# Fitting a minibinder to a DUF1934 domain-containing protein

How can a helical binder cover a surface where oily and charged groups lie side by side? The target, a DUF1934 domain-containing protein, poses this problem across its strands and loops. Burying nonpolar surface is generally favorable, but polar groups that lose their water need new partners.

The target sequence: MKIKIKSLDNFKQNYEKLFELEKIINLEEKKEYHYKDEYGNCKIIDKIDSIEIYRHGEINSKQIFKNNKNTSFTYITTKFRGKYEIFTKKFEKENGKIVLEYDIIHSNEIINSINLEIQLINI

The starting minibinder, 90 residues long: MRKELLGKVIDLLYIANKEVEKQKSKEDAEEVIKLLEDAVALIVYGAGNKAKVKSVDKFIKFMNSIDAGGWSDEFFEIYEKLKEVNEKLK

In silico complex, binder last:
């Protein structure tokens, strides 16, 4: 089973990549998808009212998405700790597909806007 | 390359934060730090190389627009390497 990550940002760049799922955890209140990308170990936590995306390794990061809310975006290394905000403008889930539209905010400025699609692919 | 670009931005941030109080223009020094912090987010979470390159280019253009003589040789050594890495990504 694979997971497809597709995004479009304000710089009119598309990202699309397919990853092998290393682990799927299905619980009553959440689903977890574990895979590796270019930055290390990744975990997506799919909850009823939120999506959380974690990276863990030399760099630790956390993104939280909740519909029409400002949430946190953190990025931590030994030399830098960054804290930014995410405002999620669109939050949709259907048919094994998650669609998020969000702004990344720093110092009260929108520095990027992203359309993100997360899809499970059965083979 | 993406890891290398990010490493240079973070190294500059580390140095800039140590040197910010030595700078003659506080406004300019704070903008340097802000632009480098923006670049971190855009390098890690941008959809493609345009976000990464343009965020670093914005920082470089700002550096060219100010009197940057207050920053150390250590800062400029990494700054020159950052410019080289960013150019390879264009």
């Amino acid at each position: 089973m694979k997971i497809k990550i597709k995004s479009l940002d304000n710089f009119k760049q598309n990202y699309e990549k397919l990853f092998e799922l290393e682990k799927i955890i299905n619980l009553e209140e959440k689903k977890e998808y574990h895979y590796k990308d270019e930055y290390g170990n990744c975990k997506i936590i799919d909850k009823i009212d939120s999506i959380e995306i974690y990276r863990h390794g030399e760099i630790n990061s956390k993104q939280i998405f909740k519909n029409n809310k400002n949430t946190s975006f953190t990025y931590i290394t030994t030399k830098f700790r960054g804290k930014y905000e995410i405002f999620t403008k669109k939050f949709e889930k259907e048919n094994g597909k998650i669609v998020l539209e969000y702004d990344i905010i720093h110092s009260n400025e929108i520095i990027n806007s992203i359309n993100l699609e997360i899809q499970l692919i059965n083979i | 390359m993406r890891k290398e670009l990010l490493g240079k931005v973070i190294d500059l941030l580390y140095i800039a934060n140590k040197e910010v109080e030595k700078q003659k223009s506080k406004e300019d020094a704070e903008e340097v730090i802000k632009l480098l912090e923006d670049a971190v987010a855009l390098i890690v979470y941008g959809a493609g190389n345009k976000a990464k390159v343009k965020s670093v280019d914005k920082f470089i253009k700002f550096m060219n627009s100010i009197d940057a003589g207050g920053w150390s040789d250590e800062f400029f050594e990494i700054y020159e390497k950052l410019k080289e890495v960013n150019e390879k990504l264009k």

All structures and binding effects described here come from computation, and none has been measured. Each candidate makes one replacement in the working design, the best binder so far, and is compared with it.

## Glutamate 37 to aspartate

Glu37, in the binder's second helix, rests against target Phe80 and His106, hydrogen-bonds to His106, and shares a backbone hydrogen bond with Tyr84. What does a shorter acid do?

Predicted affinity is lower, and no reliable binding geometry emerges. Aspartate may offer too little nonpolar surface to the target's rings.

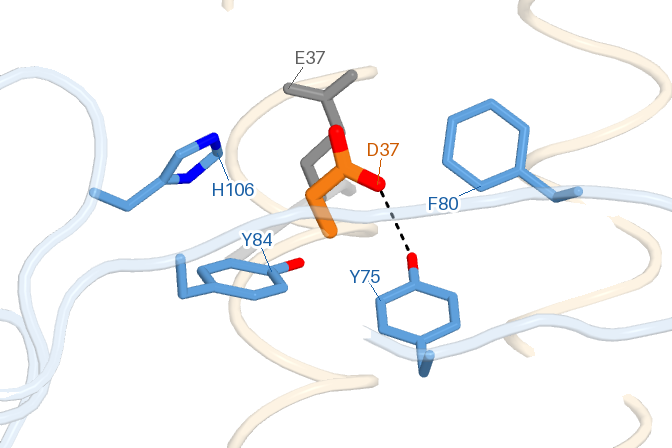
Glutamate 37 to aspartate, with the old side chain gray, the new one orange, and target Tyr75, Phe80, Tyr84 and His106 blue. Each close-up shows one of several predicted models, with close polar atoms joined by dashes; some don't hold up in repeat predictions, and the text doesn't count them.

## Valine 40 to leucine

Further along that helix, Val40 touches target Tyr75 and Phe80. How does leucine, one carbon larger, compare?

Predicted binding is about the same, so valine stays. Leu40 meets the same rings, suggesting that it does the same job. Binder Lys34 and Tyr45 gain contact with target His106 and Arg55 respectively, while binder Val44 loses target Tyr75.

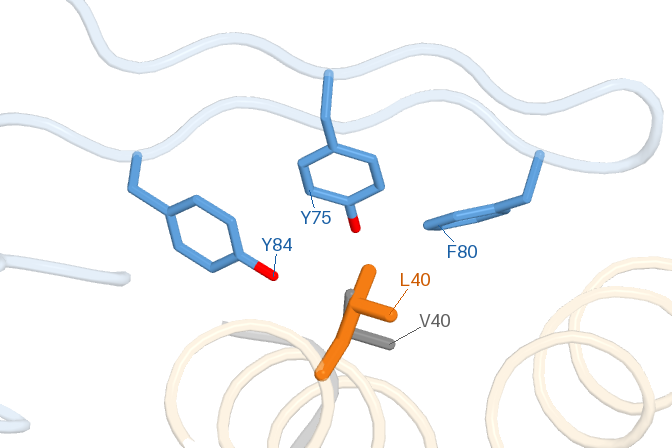
Valine 40 to leucine, beside target Tyr75, Phe80 and Tyr84.

## Valine 40 to lysine

What if lysine takes Val40's place against target Tyr75 and Phe80?

This replacement is expected to hurt greatly, and the binder cannot be placed with confidence. A likely cause is the cost of partly burying a charge in an aromatic patch.

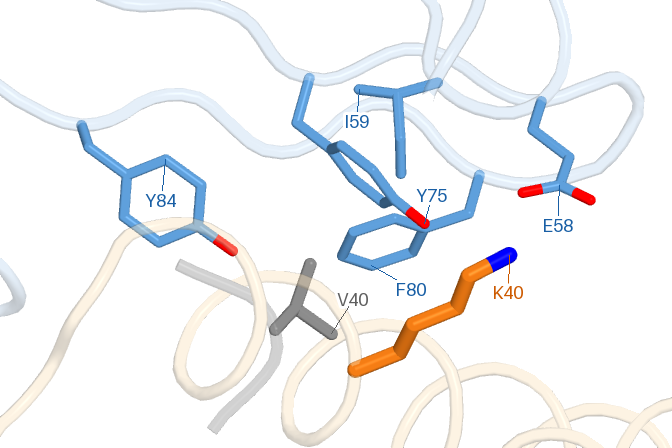
Valine 40 to lysine, with target Glu58, Ile59, Tyr75 and Phe80.

## Glutamate 37 to tryptophan

Binder Glu37 lies against the rings of target Phe80 and His106. How does an aromatic side chain fare there?

The candidate underperforms by a wide margin in silico. Its contacts are uncertain, but the rigid indole may be too bulky for the space.

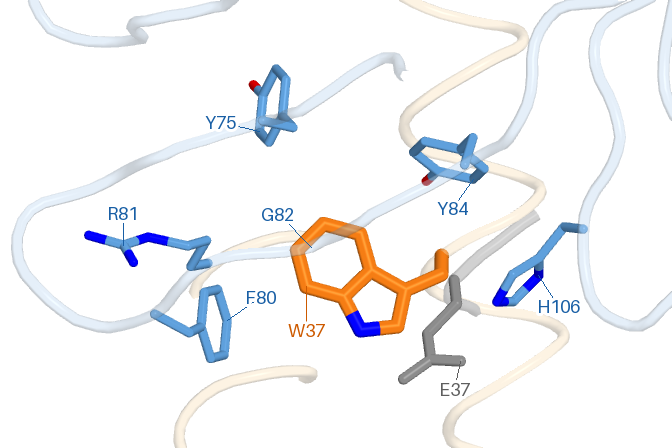
Glutamate 37 to tryptophan, near target Phe80, Arg81, Tyr84 and His106.

## Glutamate 37 to lysine

Binder Glu37 hydrogen-bonds to target His106. What follows from reversing its charge while keeping a flexible chain?

Lysine is predicted to weaken binding, and no dependable arrangement is found. Its long reach and positive tip may fit poorly beside the histidine.

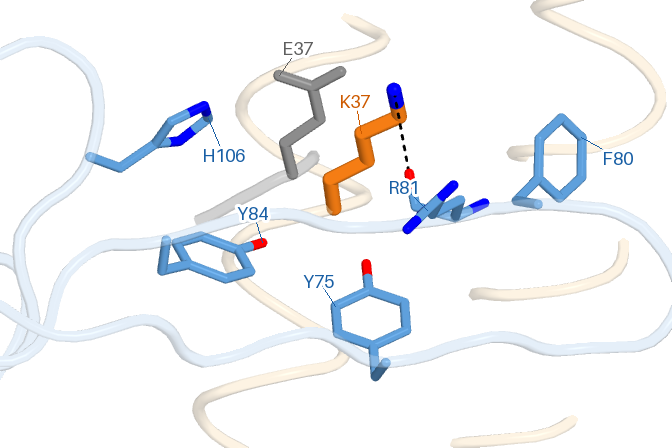
Glutamate 37 to lysine, with target Phe80, Arg81, Tyr84 and His106.

## Valine 40 to tryptophan

Binder Val40 offers a small nonpolar surface to target Tyr75 and Phe80. What happens with a much broader one?

Predicted affinity is far lower, with no trustworthy placement of the binder. Since leucine is tolerated, the trouble probably lies in tryptophan's size and rigid shape.

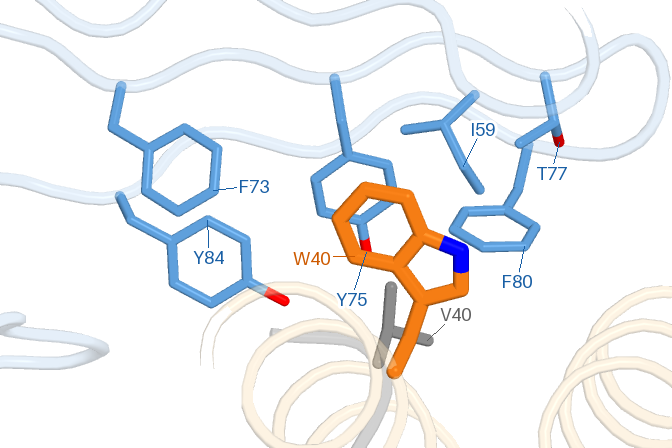
Valine 40 to tryptophan, among target Ile59, Tyr75, Phe80 and Tyr84.

## Lysine 34 to alanine

Lys34, in the binder's second helix, forms a salt bridge with target Glu109. What does trimming it to a methyl group do?

The replacement is expected to hurt, and the modelled complex becomes uncertain. Removing the positive charge plausibly leaves Glu109 without a partner.

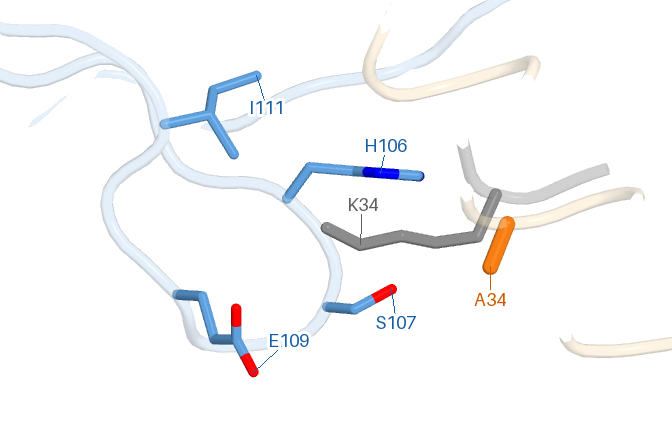
Lysine 34 to alanine, near target His106, Glu109 and Ile111.

## Alanine 51 to isoleucine

In the binder's third helix, Ala51 sits against target Phe11. How does a larger, branched hydrocarbon compare?

Isoleucine is predicted to weaken binding sharply, and its contacts cannot be assigned reliably. The helix may approach Phe11 so closely that added bulk pushes the proteins apart.

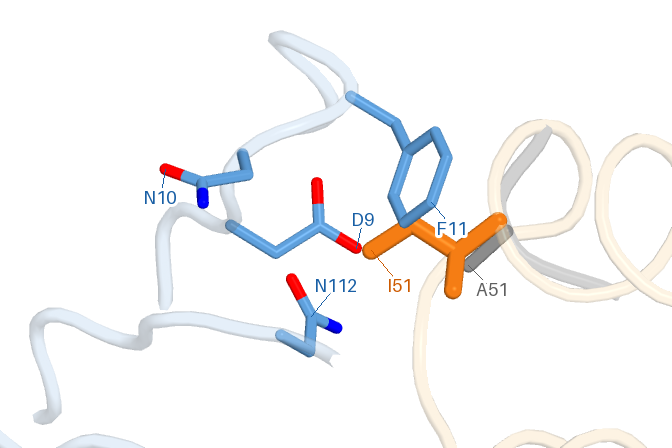
Alanine 51 to isoleucine, laid onto the earlier design's pose, with target Asp9, Phe11 and Asn112.

## Glutamate 37 to valine

Binder Glu37 both touches target Phe80 and hydrogen-bonds to His106. What comes of a compact side chain with no polar atoms?

The candidate performs about equally in silico, and glutamate stays. Val37 loses the His106 hydrogen bond but touches Phe80, Tyr84 and His106 and keeps the backbone bond with Tyr84. Binder Lys3 also reaches target Glu58. Moderate size and some nonpolar surface apparently matter more here than negative charge.

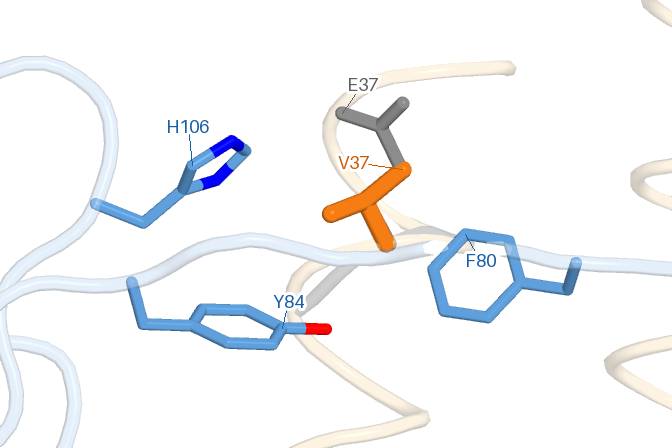
Glutamate 37 to valine, beside target Phe80, Tyr84 and His106.

## Aspartate 11 to alanine

Asp11, in the binder's first helix, makes a salt bridge with target Lys79. What is the effect of removing the acid?

Predicted affinity hardly moves, and aspartate is retained. Ala11 has no lasting target contact; binder Leu6 gains target Ile59, while binder Leu42 loses target Phe11. The bridge may be worth little because water competes for both charges.

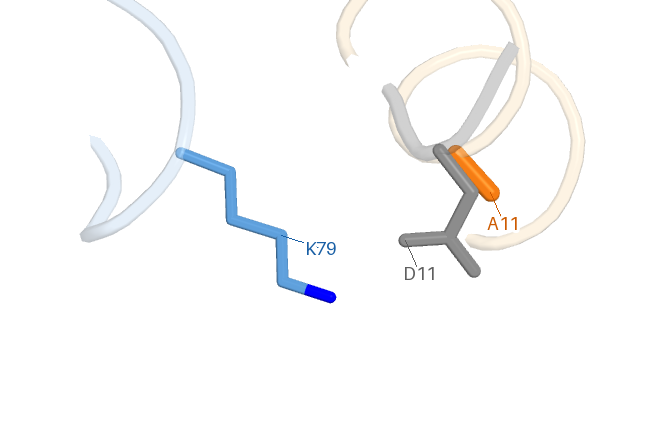
Aspartate 11 to alanine, with target Lys79.

## Leucine 42 to tyrosine

Leu42, in the binder's second helix, leans on target Phe11 and Asn112. How does a phenol ring do in its place?

Tyrosine underperforms in silico and yields no well-defined complex. The longer, flatter side chain may not fit where leucine does.

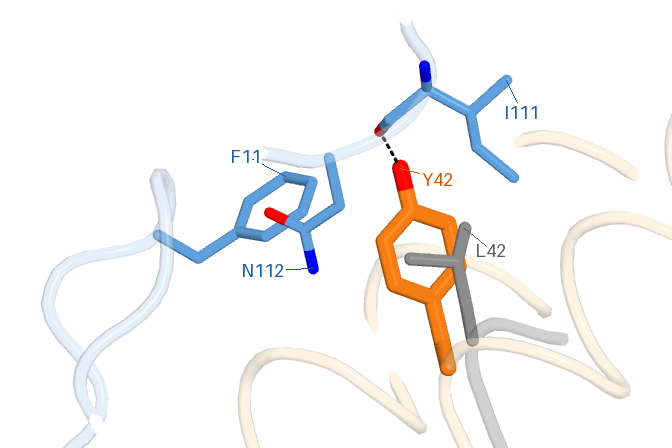
Leucine 42 to tyrosine, near target Phe11, Ile111 and Asn112.

## Valine 44 to aspartate

Near the end of the binder's second helix, Val44 touches target Tyr75. What happens when an acid of similar size replaces it?

Predicted affinity is higher, and this candidate becomes the working design. Asp44 still touches Tyr75 and adds a salt bridge with target Arg55, the probable source of the gain. Other contacts shift: binder Leu6 meets target Ile59, binder Leu42 trades target Phe11 for Ile111, and binder Tyr45 trades target Gln63 and Phe73 for Arg55.

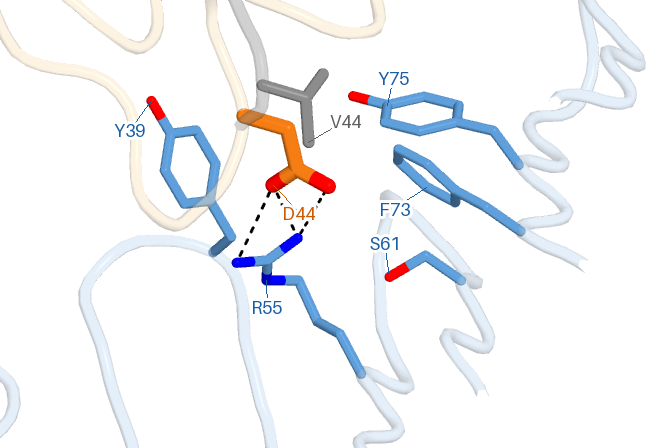
Valine 44 to aspartate, with target Arg55, Ser61, Phe73 and Tyr75.

## Aspartate 38 to arginine

Binder Asp38, also in the second helix, hydrogen-bonds to target His106, touches Ile111 and lies near Glu109. What does a long, positive side chain do here?

Arginine is predicted to strengthen binding and is carried forward. Arg38 keeps the Ile111 contact, hydrogen-bonds to both the side chain and backbone of His106, and forms a salt bridge with Glu109, which binder Lys34 gives up. Turning repulsion between two acids into attraction likely explains the result.

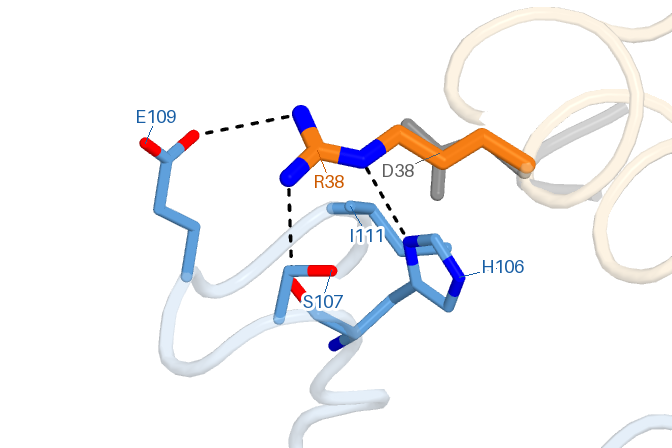
Aspartate 38 to arginine, beside target His106, Glu109 and Ile111.

## Tyrosine 45 to histidine

In the working design, Tyr45 of the second helix now rests on target Ile114. How does a smaller, more polar ring compare?

The replacement is expected to make little difference and is not kept. His45 hydrogen-bonds to target Gln63 and touches Phe73 and Ile104, while binder Ala47 gains contacts with target Leu8 and Asp9. These additions do not explain the unchanged outcome.

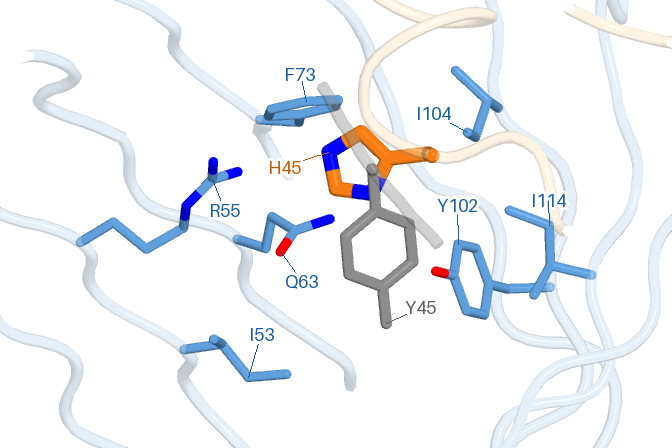
Tyrosine 45 to histidine, among target Gln63, Phe73, Ile104 and Ile114.

## Alanine 41 to isoleucine

Ala41, in the binder's second helix, touches target Tyr84. What comes of enlarging its methyl group into a branched chain?

The candidate far outperforms the working design in silico and takes its place. Ile41 reaches target Phe73, Tyr75, Tyr84, Ile104 and Ile111, apparently filling a hydrophobic pocket that alanine leaves mostly empty. Binder Tyr45 also moves from target Ile114 to Phe73 and hydrogen-bonds to Arg55 and Ser61.

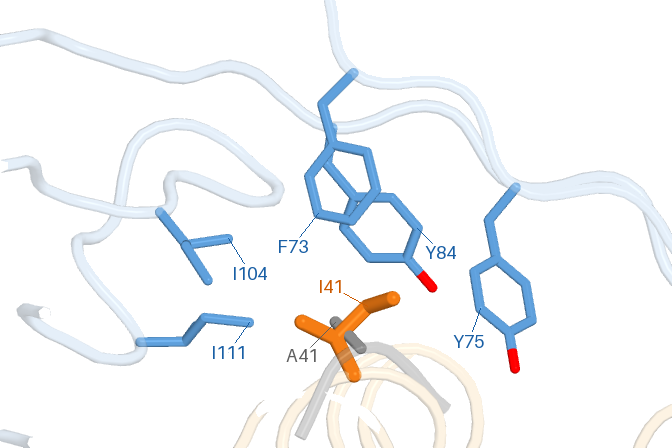
Alanine 41 to isoleucine, with target Phe73, Tyr75, Tyr84, Ile104 and Ile111.

## Valine 40 to phenylalanine

Binder Val40 still lies against target Tyr75 and Phe80. How does a single aromatic ring fare there?

Predicted affinity is much lower, so valine stays. Phe40 keeps both contacts and adds target Ile59, but binder Arg2 and Lys3 lose their salt bridges with target Glu38 and Glu58. The ring's bulk may shift how the first helix sits, costing more than the added contact provides.

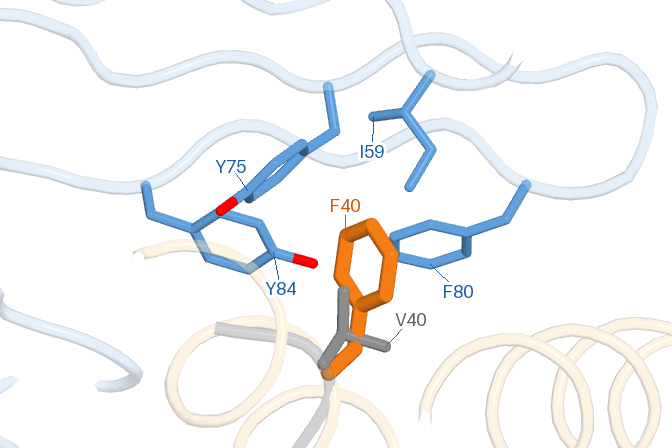
Valine 40 to phenylalanine, near target Ile59, Tyr75, Phe80 and Tyr84.

## Alanine 47 to serine

Ala47, in a binder loop, touches target Leu8, Asp9, Gln13 and Asn14 and shares a backbone hydrogen bond with Asp9. What does adding a hydroxyl do?

Predicted binding is essentially unchanged, and alanine remains. Ser47 adds hydrogen bonds to target Ser7 and the Asp9 backbone but loses touch with Gln13. The new bonds may only repay the cost of taking the hydroxyl out of water.

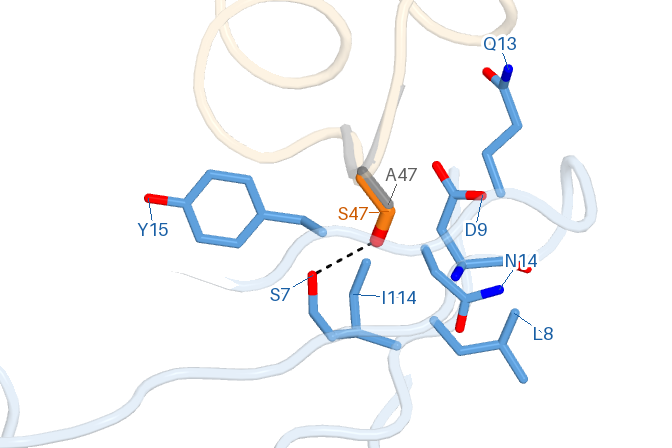
Alanine 47 to serine, beside target Ser7, Leu8, Asp9, Gln13 and Asn14.

## The final design

The best design overall carries valine 44 to aspartate, aspartate 38 to arginine and alanine 41 to isoleucine. Its predicted affinity is far higher than that of the starting binder, and its interface is modelled with confidence.

Its sequence: MRKELLGKVIDLLYIANKEVEKQKSKEDAEEVIKLLERAVILIDYGAGNKAKVKSVDKFIKFMNSIDAGGWSDEFFEIYEKLKEVNEKLK

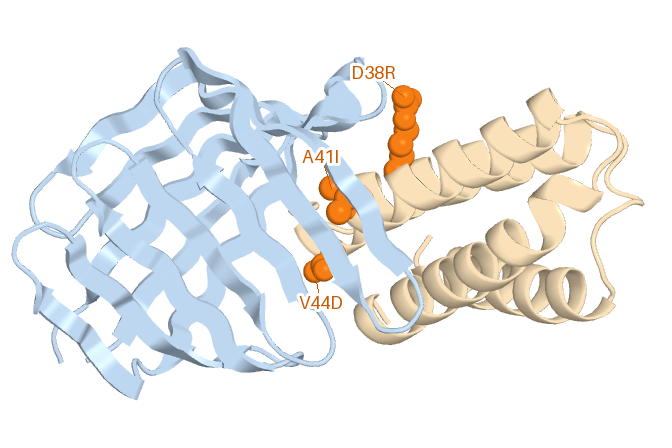
The whole final complex, with the target pale blue, the binder pale orange, and side chains that differ from the start as orange spheres.

## What this target wants from a binder

The predictions favor an interface centered on the binder's second helix. Position 41 takes a branched hydrophobic side chain, isoleucine, into the pocket around target Phe73, Tyr75 and Tyr84. Complementary charges flank it, with arginine at 38 facing target Glu109 and aspartate at 44 facing target Arg55. Binder Lys34 is favored over alanine while position 38 is acidic, though its value alongside Arg38 is untested.

Around this center, the predictions favor modest side chains: glutamate or valine at 37, valine or leucine at 40, leucine at 42 and alanine at 51. Binder positions 11, 45 and 47 each tolerate the one replacement tried, so a polar contact gained or lost need not change predicted affinity.

The choices to avoid, by these predictions, are aspartate, lysine or tryptophan at 37, lysine or aromatic rings at 40, tyrosine at 42 and isoleucine at 51. Added bulk is expected to help only where the target has room for it, and added charge where an opposite charge lies within reach.